The target was the 30S ribosome-binding factor RbfA from an unclassified Mycoplasma.

Target sequence: MRIKMPLSVNHKRKESLYFQALARILHEQTKGPLLRKITLTGAKLSGDASHLELHYTTLSQKIKTEQALQKAVPFLRSRLAREVNPRLVPQLVFKFDTSLERGIKIDAILENLRKK

Starting minibinder: SELERIIREALKTVREDERFKDLPARIEGNTITFLGVSIRLEERNGAIAIIFVKSGVVMFPGDPDAAVDTFTRIIKRIVRRLQ

Co-folded model of the target and the binder:
């Protein structure tokens, strides 16, 4: 019997919950023109749930968009705390999604389709 | 619907590229299917979700323009990987 397991189902559910909550907060509760043009492409919650990595792409103005996101972090954390009420509010780290641009994320999605 | 418009606009944009002008695709409601891949758009609380049907992967564009742009990029990359 294999003893080592991937991240728990509860961890994955928490990750998805945070991802969906932040998508709602970012798109419904921020009004900046740069932030409206973002697509959130994925999230990765650290094993101890202290950090939430949010992957994104944008139509244009990558540097200005990154700056707008960084300025929004305290607001986003505050709203996440209120909407999800977690025991630990994760630090938010926004990373531009180079895996989507390079096709790595698409390859992973397609590999899952081929297996089934 | 607005979601259906986004799908059709993205497909039109894809087909304007010579490499993809003849891409066979089927649109059924808010779902597009091409090359055995199905992707669905949903709207919840004013937010647009792009959902890869079988894998369950989800992406969240901020508005319809971002949705068209992201969807166009996704379709083109999938076609390149499968052809």
């Amino acid at each position: 019997m294999r003893i080592k397991m991937p991240l728990s189902v509860n961890h994955k559910r928490k990750e998805s919950l945070y991802f969906q909550a932040l998508a709602r907060i970012l798109h419904e509760q921020t009004k900046g023109p740069l932030l409206r043009k973002i697509t959130l492409t994925g999230a990765k919650l650290s094993g101890d749930a202290s950090h939430l990595e949010l992957h994104y792409t944008t139509l244009s103005q990558k540097i200005k968009t990154e700056q707008a996101l960084q300025k929004a972090v305290p607001f986003l954390r505050s709203r996440l705390a209120r909407e999800v009420n977690p025991r630990l509010v994760p630090q938010l780290v926004f990373k531009f999604d180079t895996s989507l641009e390079r096709g790595i994320k698409i390859d992973a999605i397609l590999e899952n389709l081929r297996k089934k | 619907s607005e979601l259906e418009r986004i799908i059709r606009e993205a497909l039109k944009t894809v087909r304007e590229d010579e490499r993809f002008k003849d891409l066979p695709a089927r649109i059924e409601g808010n779902t597009i299917t091409f090359l055995g891949v199905s992707i669905r758009l949903e709207e919840r609380n004013g937010a647009i979700a792009i959902i890869f049907v079988k894998s369950g992967v989800v992406m969240f564009p901020g508005d319809p323009d971002a949705a068209v742009d992201t969807f166009t990029r996704i379709i083109k990359r999938i076609v390149r990987r499968l052809q």

Nothing here was measured at the bench: every structure and every effect on binding was a model's prediction.

## Mutant 1: Positions 62, 63 and 78

We began with three edits to the binder: Gly62Gln, Asp63Ser and Ile78Val. Loop residues Gly62 and Asp63 had made backbone hydrogen bonds to target Ile38 and Arg36, respectively, and Asp63 had a salt bridge to target Lys37. Ile78, in the binder's second helix, had rested on target Ile106 and Leu110.

The mutant's affinity was estimated to be far lower than that of its parent, the best design so far, which we kept. No reliable pose emerged. Losing the salt bridge may have hurt, but the edits could not be separated.

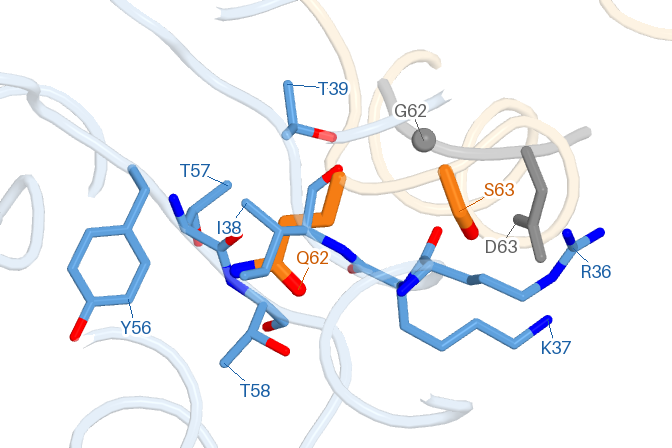
Gly62Gln and Asp63Ser, laid onto the parent's pose near target Arg36, Lys37 and Ile38, with old side chains gray, new ones orange and target residues blue. Dashes in these pictures mark polar contacts in a single prediction; only those that persist from model to model count as bonds in the text.

## Mutant 2: Positions 60, 62 and 78

Next came Phe60Gly, Gly62Tyr and Ile78Val. Phe60, on the binder's fifth strand, had lain against target Phe19, Gln20 and Ala23 while pairing its backbone with target Leu40. The other two held the Ile38 backbone and the Ile106–Leu110 patch.

This sequence was predicted to bind much more loosely and was dropped. Its placement was uncertain. Removing the ring and making the strand more flexible was one plausible cause.

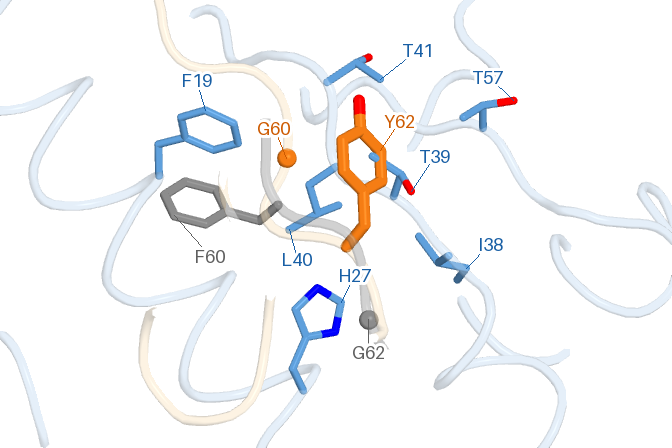
Phe60Gly and Gly62Tyr, laid onto the parent's pose near target Phe19, His27, Ile38 and Leu40.

## Mutant 3: Positions 59, 60 and 77

Here we had Met59Ile, Phe60Tyr and Arg77Glu. Beside Phe60, Met59 had touched target Thr41 and Lys105. In the helix, Arg77 had hydrogen-bonded to the backbone of target Leu100 and Glu101.

With these edits, the modelled complex seemed far more loosely bound, so the parent stayed. There was no dependable structure, though a glutamate facing target Glu101 could have been repelled.

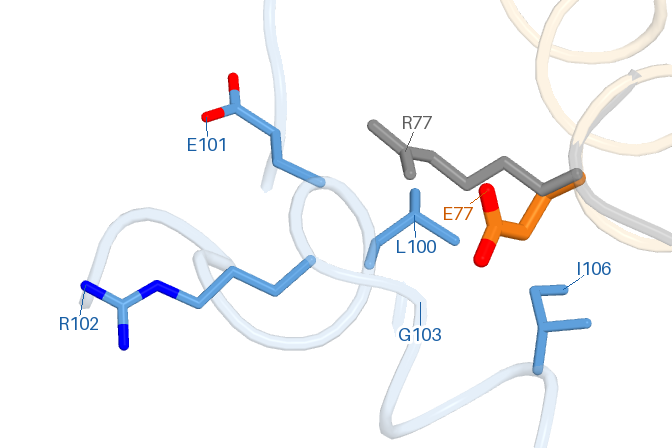
Arg77Glu, laid onto the parent's pose near target Leu100, Glu101 and Ile106.

## Mutant 4: Position 59

Met59Phe alone replaced the flexible side chain that lay on target Thr41 and Lys105.

In the prediction, it performed on par with the parent and was not adopted. The ring kept both neighbours and reached target Thr39 and Leu100, while binder Arg81 lost its packing on target Asp107. The site apparently had room for a ring without rewarding it.

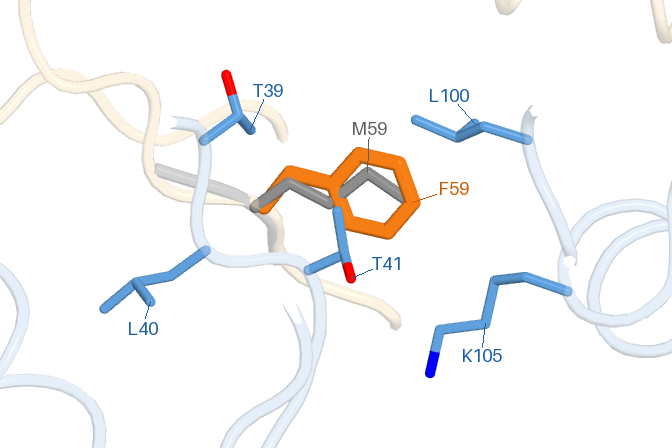
Met59Phe with target Thr39, Thr41, Leu100 and Lys105.

## Mutant 5: Position 66

Ala66Asp changed a small helix residue that sat against target Lys37.

Once the edit was in, the binder was expected to hold the target far less tightly, and we kept alanine. The model found no convincing arrangement. An acid near lysine might sound attractive, but this spot may have been too cramped for a charged group that needed water around it.

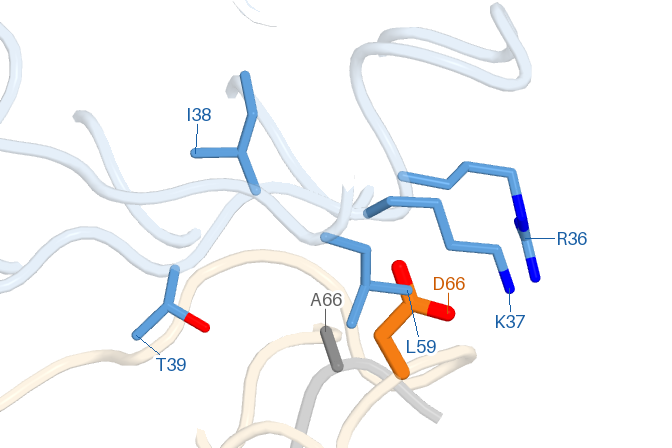
Ala66Asp, laid onto the parent's pose near target Lys37, Ile38 and Thr39.

## Mutant 6: Position 60

Phe60Leu put an aliphatic side chain where the ring had met target Phe19, Gln20 and Ala23.

Its estimated affinity fell far below the parent's, and Phe60 stayed. No trustworthy pose remained. This lone edit suggested that hydrophobicity was not enough and that the site needed phenylalanine's broad, flat shape.

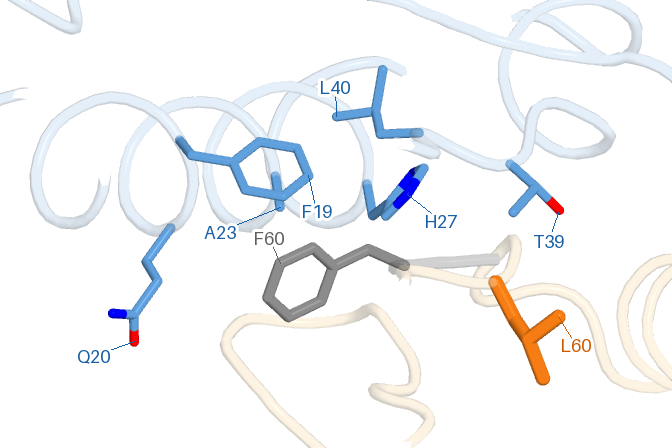
Phe60Leu, laid onto the parent's pose near target Phe19, Gln20 and Ala23.

## Mutant 7: Position 69

Asp69Asn removed the charge from a helix residue touching target Leu59.

The sequence was predicted to bind with essentially unchanged tightness, so we retained the parent. Asparagine made the same contact, suggesting that the negative charge was dispensable.

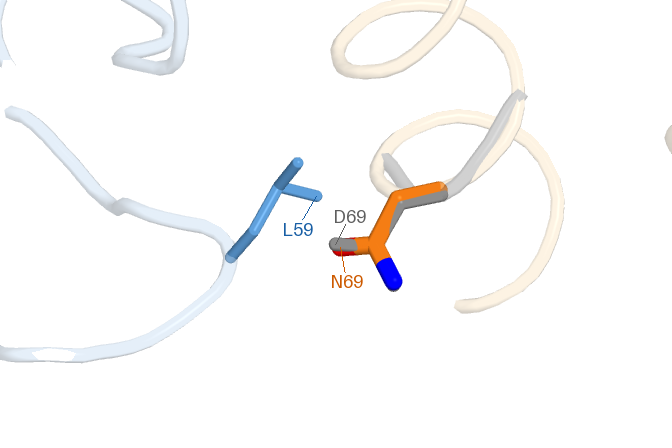
Asp69Asn beside target Leu59.

## Mutant 8: Positions 63, 73 and 81

This mutant combined Asp63Gln, Arg73Gln and Arg81Asn. Asp63 had paired with target Lys37, Arg73 had hydrogen-bonded to target Thr57, and Arg81 had formed a salt bridge with target Asp107.

The computed complex seemed much more loosely bound, and we discarded it. It could not be positioned reliably. Giving up both salt bridges together may have cost too much.

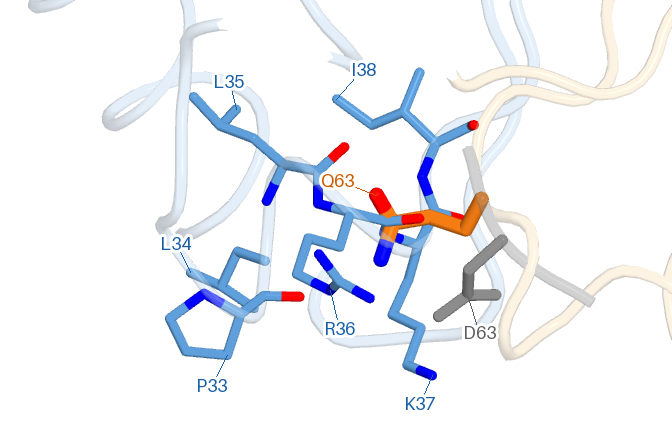
Asp63Gln, laid onto the parent's pose near target Arg36 and Lys37.

## Mutant 9: Positions 55, 66 and 73

Then came Ser55Asn, Ala66Lys and Arg73Lys. Loop residue Ser55 had only grazed target Ile109, Ala66 had sat on target Lys37, and Arg73 had bonded to target Thr57.

The mutant performed far worse in the model, leaving the parent in place. Its pose was unresolved. A long, positive side chain beside target Lys37 was one suspect, consistent with limited room at binder position 66.

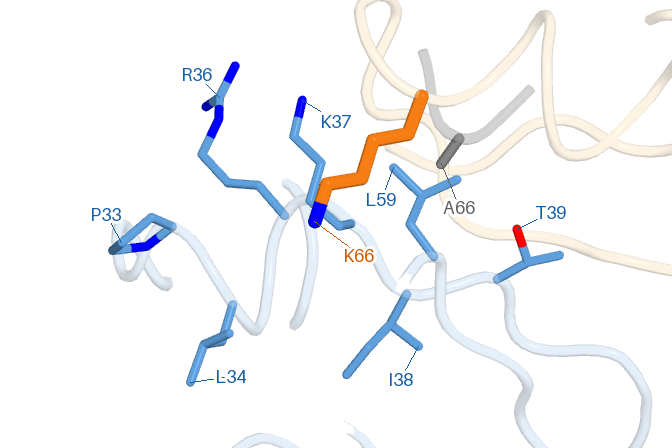
Ala66Lys, laid onto the parent's pose near target Lys37, Thr39 and Leu59.

## Mutant 10: Positions 47, 65 and 78

Here the edits were Ala47Val, Asp65Glu and Ile78Val. Ala47, on the fourth strand, had no lasting target contact. Asp65 had a salt bridge to target Lys37, and Ile78 touched target Ile106 and Leu110.

With these in place, the binder was predicted to bind more tightly, and it became the new parent. Val47 reached target Arg24 and His27, and Glu65 kept the bridge while adding target Leu59. Val78 retained only Leu110, and binder Arg77 lost its bond to the target Glu101 backbone. The added packing probably outweighed the losses, though no single edit could take credit.

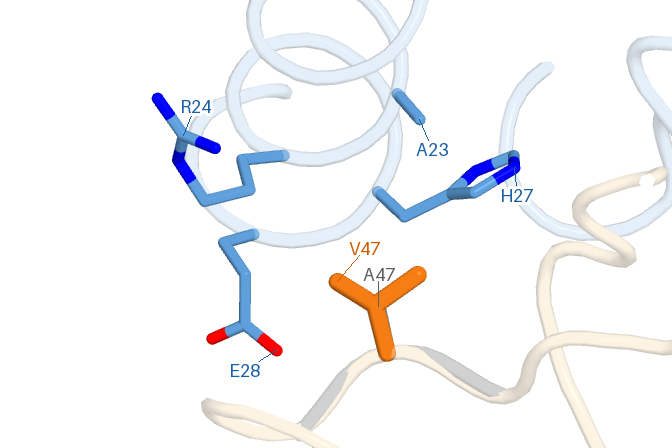
Ala47Val with target Ala23, Arg24, His27 and Glu28.

## Mutant 11: Positions 35, 52 and 73

We moved to Leu35Phe, Phe52Ala and Arg73Gly. Loop residue Leu35 had no consistent partner, strand residue Phe52 covered target Ile106 and Ile109, and Arg73 bonded to target Thr57.

Affinity was estimated to be lower than the parent's, and the edits were dropped. Phe35 just brushed target Leu113, Ala52 kept only Ile109, and Gly73 held nothing steadily. Although binder Val78 picked up Ile106, shrinking two large side chains likely left the interface underfilled.

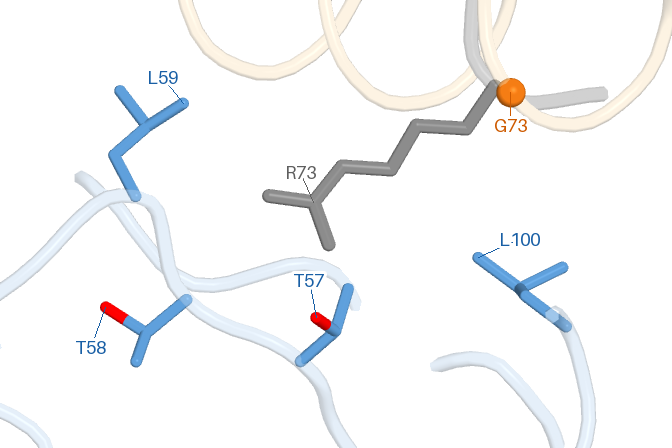
Arg73Gly near target Thr57, Leu59 and Leu100.

## Mutant 12: Positions 46, 61 and 77

This one carried Gly46Ile, Pro61Phe and Arg77Ala. Loop residue Gly46 had skimmed target Glu28, strand residue Pro61 rested on target Thr39, and Arg77 had no stable contact in this parent.

The sequence was predicted to bind far more loosely and was set aside. No credible pose was found. The bulkier residues may have crowded the interface or distorted the binder's backbone.

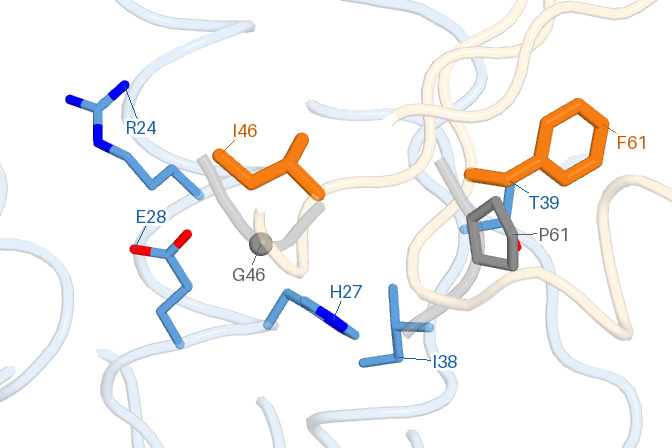
Pro61Phe and Gly46Ile near target His27, Glu28, Ile38 and Thr39.

## Mutant 13: Position 69

Asp69Lys reversed the charge of the residue lying on target Leu59.

The modelled complex seemed more loosely bound, so aspartate stayed. Lysine still touched Leu59, but binder Asp63, Glu65 and Thr70 lost contacts with target Arg36, Leu59 and Thr39, respectively. Since asparagine had been tolerated, lysine's length or positive charge probably unsettled its neighbours.

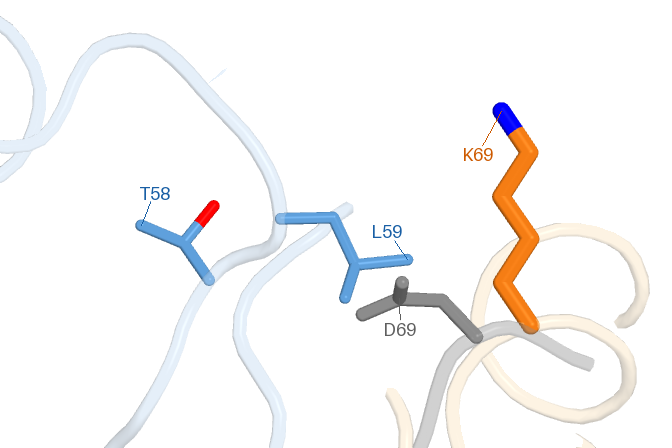
Asp69Lys beside target Thr58 and Leu59.

## Mutant 14: Positions 52, 57 and 81

Next were Phe52His, Val57Leu and Arg81Tyr. Phe52 and Val57 had shared target Ile109, while Arg81 paired with target Asp107 and leaned on target Leu110.

The mutant's predicted performance was far worse than the parent's, and we passed it over. Its docking was uncertain. A more polar ring on a greasy surface and a missing salt bridge could both have contributed.

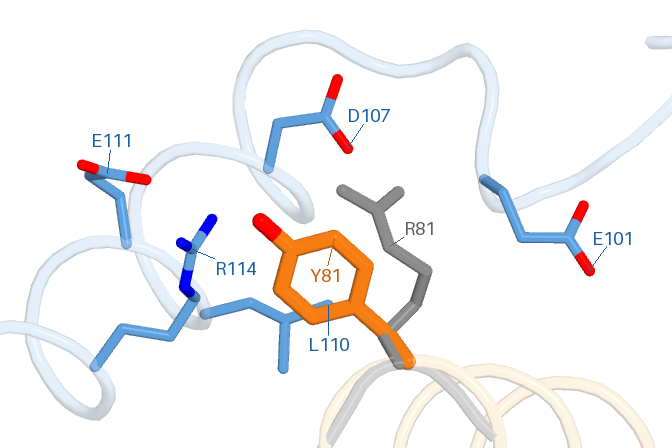
Arg81Tyr, laid onto the parent's pose near target Asp107, Leu110 and Arg114.

## Mutant 15: Position 77

Arg77Phe replaced a helix residue with no persistent target contact in this parent.

Once edited, the binder was expected to bind much less tightly, and arginine stayed. The model offered no secure pose, and the parent's contacts did not explain the drop. Perhaps a rigid ring fitted poorly near the polar backbone around target Glu101.

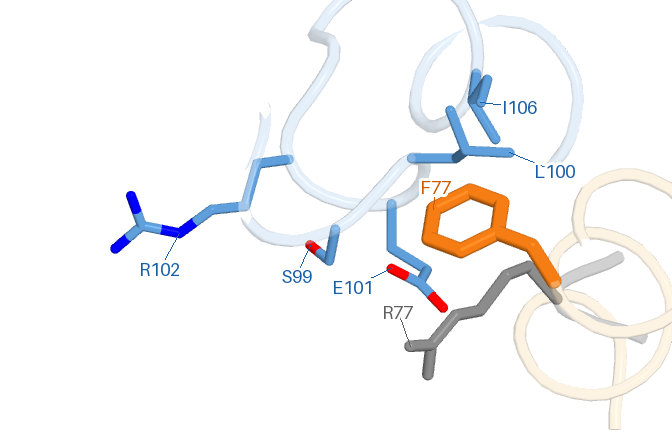
Arg77Phe, laid onto the parent's pose near target Leu100, Glu101 and Ile106.

## Mutant 16: Position 73

Arg73Leu exchanged the hydrogen-bond donor to target Thr57 for a hydrophobic side chain.

Its affinity was estimated to be higher than the parent's, and we carried it forward. Leu73 nestled against target Leu100 and Glu101. Binder Met59 also reached Leu100, Arg77 regained the Glu101 backbone, and Val78 met target Ile106, although Phe60 lost target Gln20. Nonpolar packing here was apparently worth more than the hydrogen bond.

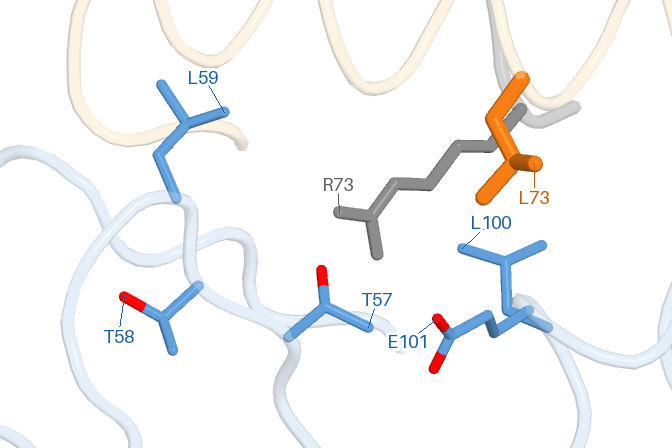
Arg73Leu with target Thr57, Leu100 and Glu101.

## Mutant 17: Position 62

Gly62Gln now came alone, at the loop residue whose backbone paired with target Ile38.

The sequence was predicted to bind more tightly and became the parent. Gln62 preserved that pairing, hydrogen-bonded with target His27, and packed against His27, Arg36 and Ile38. Binder Gly46 gained a bond to His27 as Phe60 lost one, and Asp63 gave up its Arg36 bond and Lys37 packing. Glutamine likely filled space that glycine had left empty. The first mutant had contained this same edit, so its poor prediction probably reflected the accompanying edits or the different parent.

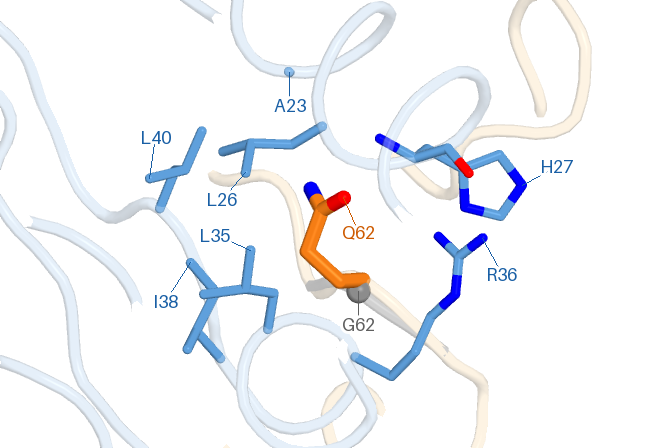
Gly62Gln with target His27, Arg36 and Ile38.

## Mutant 18: Positions 51, 58 and 61

The strand edits Ile51Thr, Val58Pro and Pro61Ala came together. Ile51 had no regular target partner, Val58 touched target Phe19, and Pro61 sat on target Thr39.

The computed complex seemed more loosely bound, and we kept the parent. Thr51 stayed clear of the target and Ala61 retained Thr39, but Pro58 scarcely reached Phe19. Despite gains elsewhere, binder Val57 and Met59 lost target Ile109 and Leu100. Proline, which lacks a backbone NH, may have disturbed the strand at position 58.

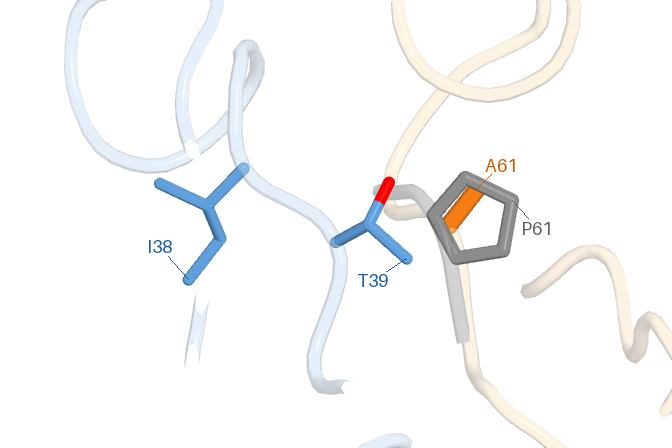
Pro61Ala beside target Ile38 and Thr39.

## Mutant 19: Position 47

Val47Leu enlarged the side chain lying on target Ala23, Arg24 and His27.

It was predicted to perform on par with the parent, so valine stayed. Leucine touched the same residues, while binder Gln62 gained target Leu26 and Asn45 lost target Arg24. Valine was apparently already large enough.

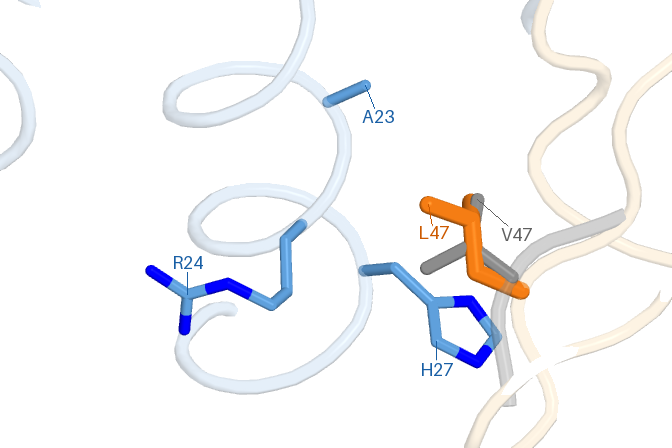
Val47Leu with target Ala23, Arg24 and His27.

## The resulting design

Mutant 17 was the best overall, carrying Ala47Val, Gly62Gln, Asp65Glu, Arg73Leu and Ile78Val. It was predicted to bind far better than the starting design, with a confidently modelled interface.

Final sequence: SELERIIREALKTVREDERFKDLPARIEGNTITFLGVSIRLEERNGVIAIIFVKSGVVMFPQDPEAAVDTFTLIIKRVVRRLQ

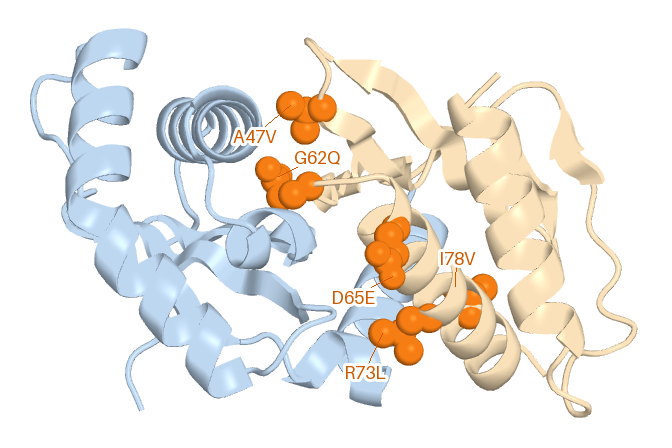
The final complex, with the target pale blue, the binder pale orange and side chains that differ from the start as orange spheres.

So what did this target want? The predictions favored a binder strand and loop whose backbone paired with target Leu40 and Ile38, with phenylalanine at 60 against target Phe19 and Ala23. Around target His27, they favored glutamine at binder position 62 and accepted valine or leucine at 47.

They also favored leucine at 73 against target Leu100, in a design where binder Phe52, Val57, Ile74, Val78 and Leu82 covered the hydrophobic face formed by target Ile106, Ile109 and Leu110. Arginine was preferred at 77, by the target Glu101 backbone. Binder Arg81 paired with target Asp107, though it was only ever replaced alongside other edits.

Position 59 tolerated methionine or phenylalanine, and 69 aspartate or asparagine. The clearest things to avoid, each predicted to weaken binding on its own, were leucine in place of Phe60, aspartate in place of the small Ala66, lysine at 69 and phenylalanine at 77.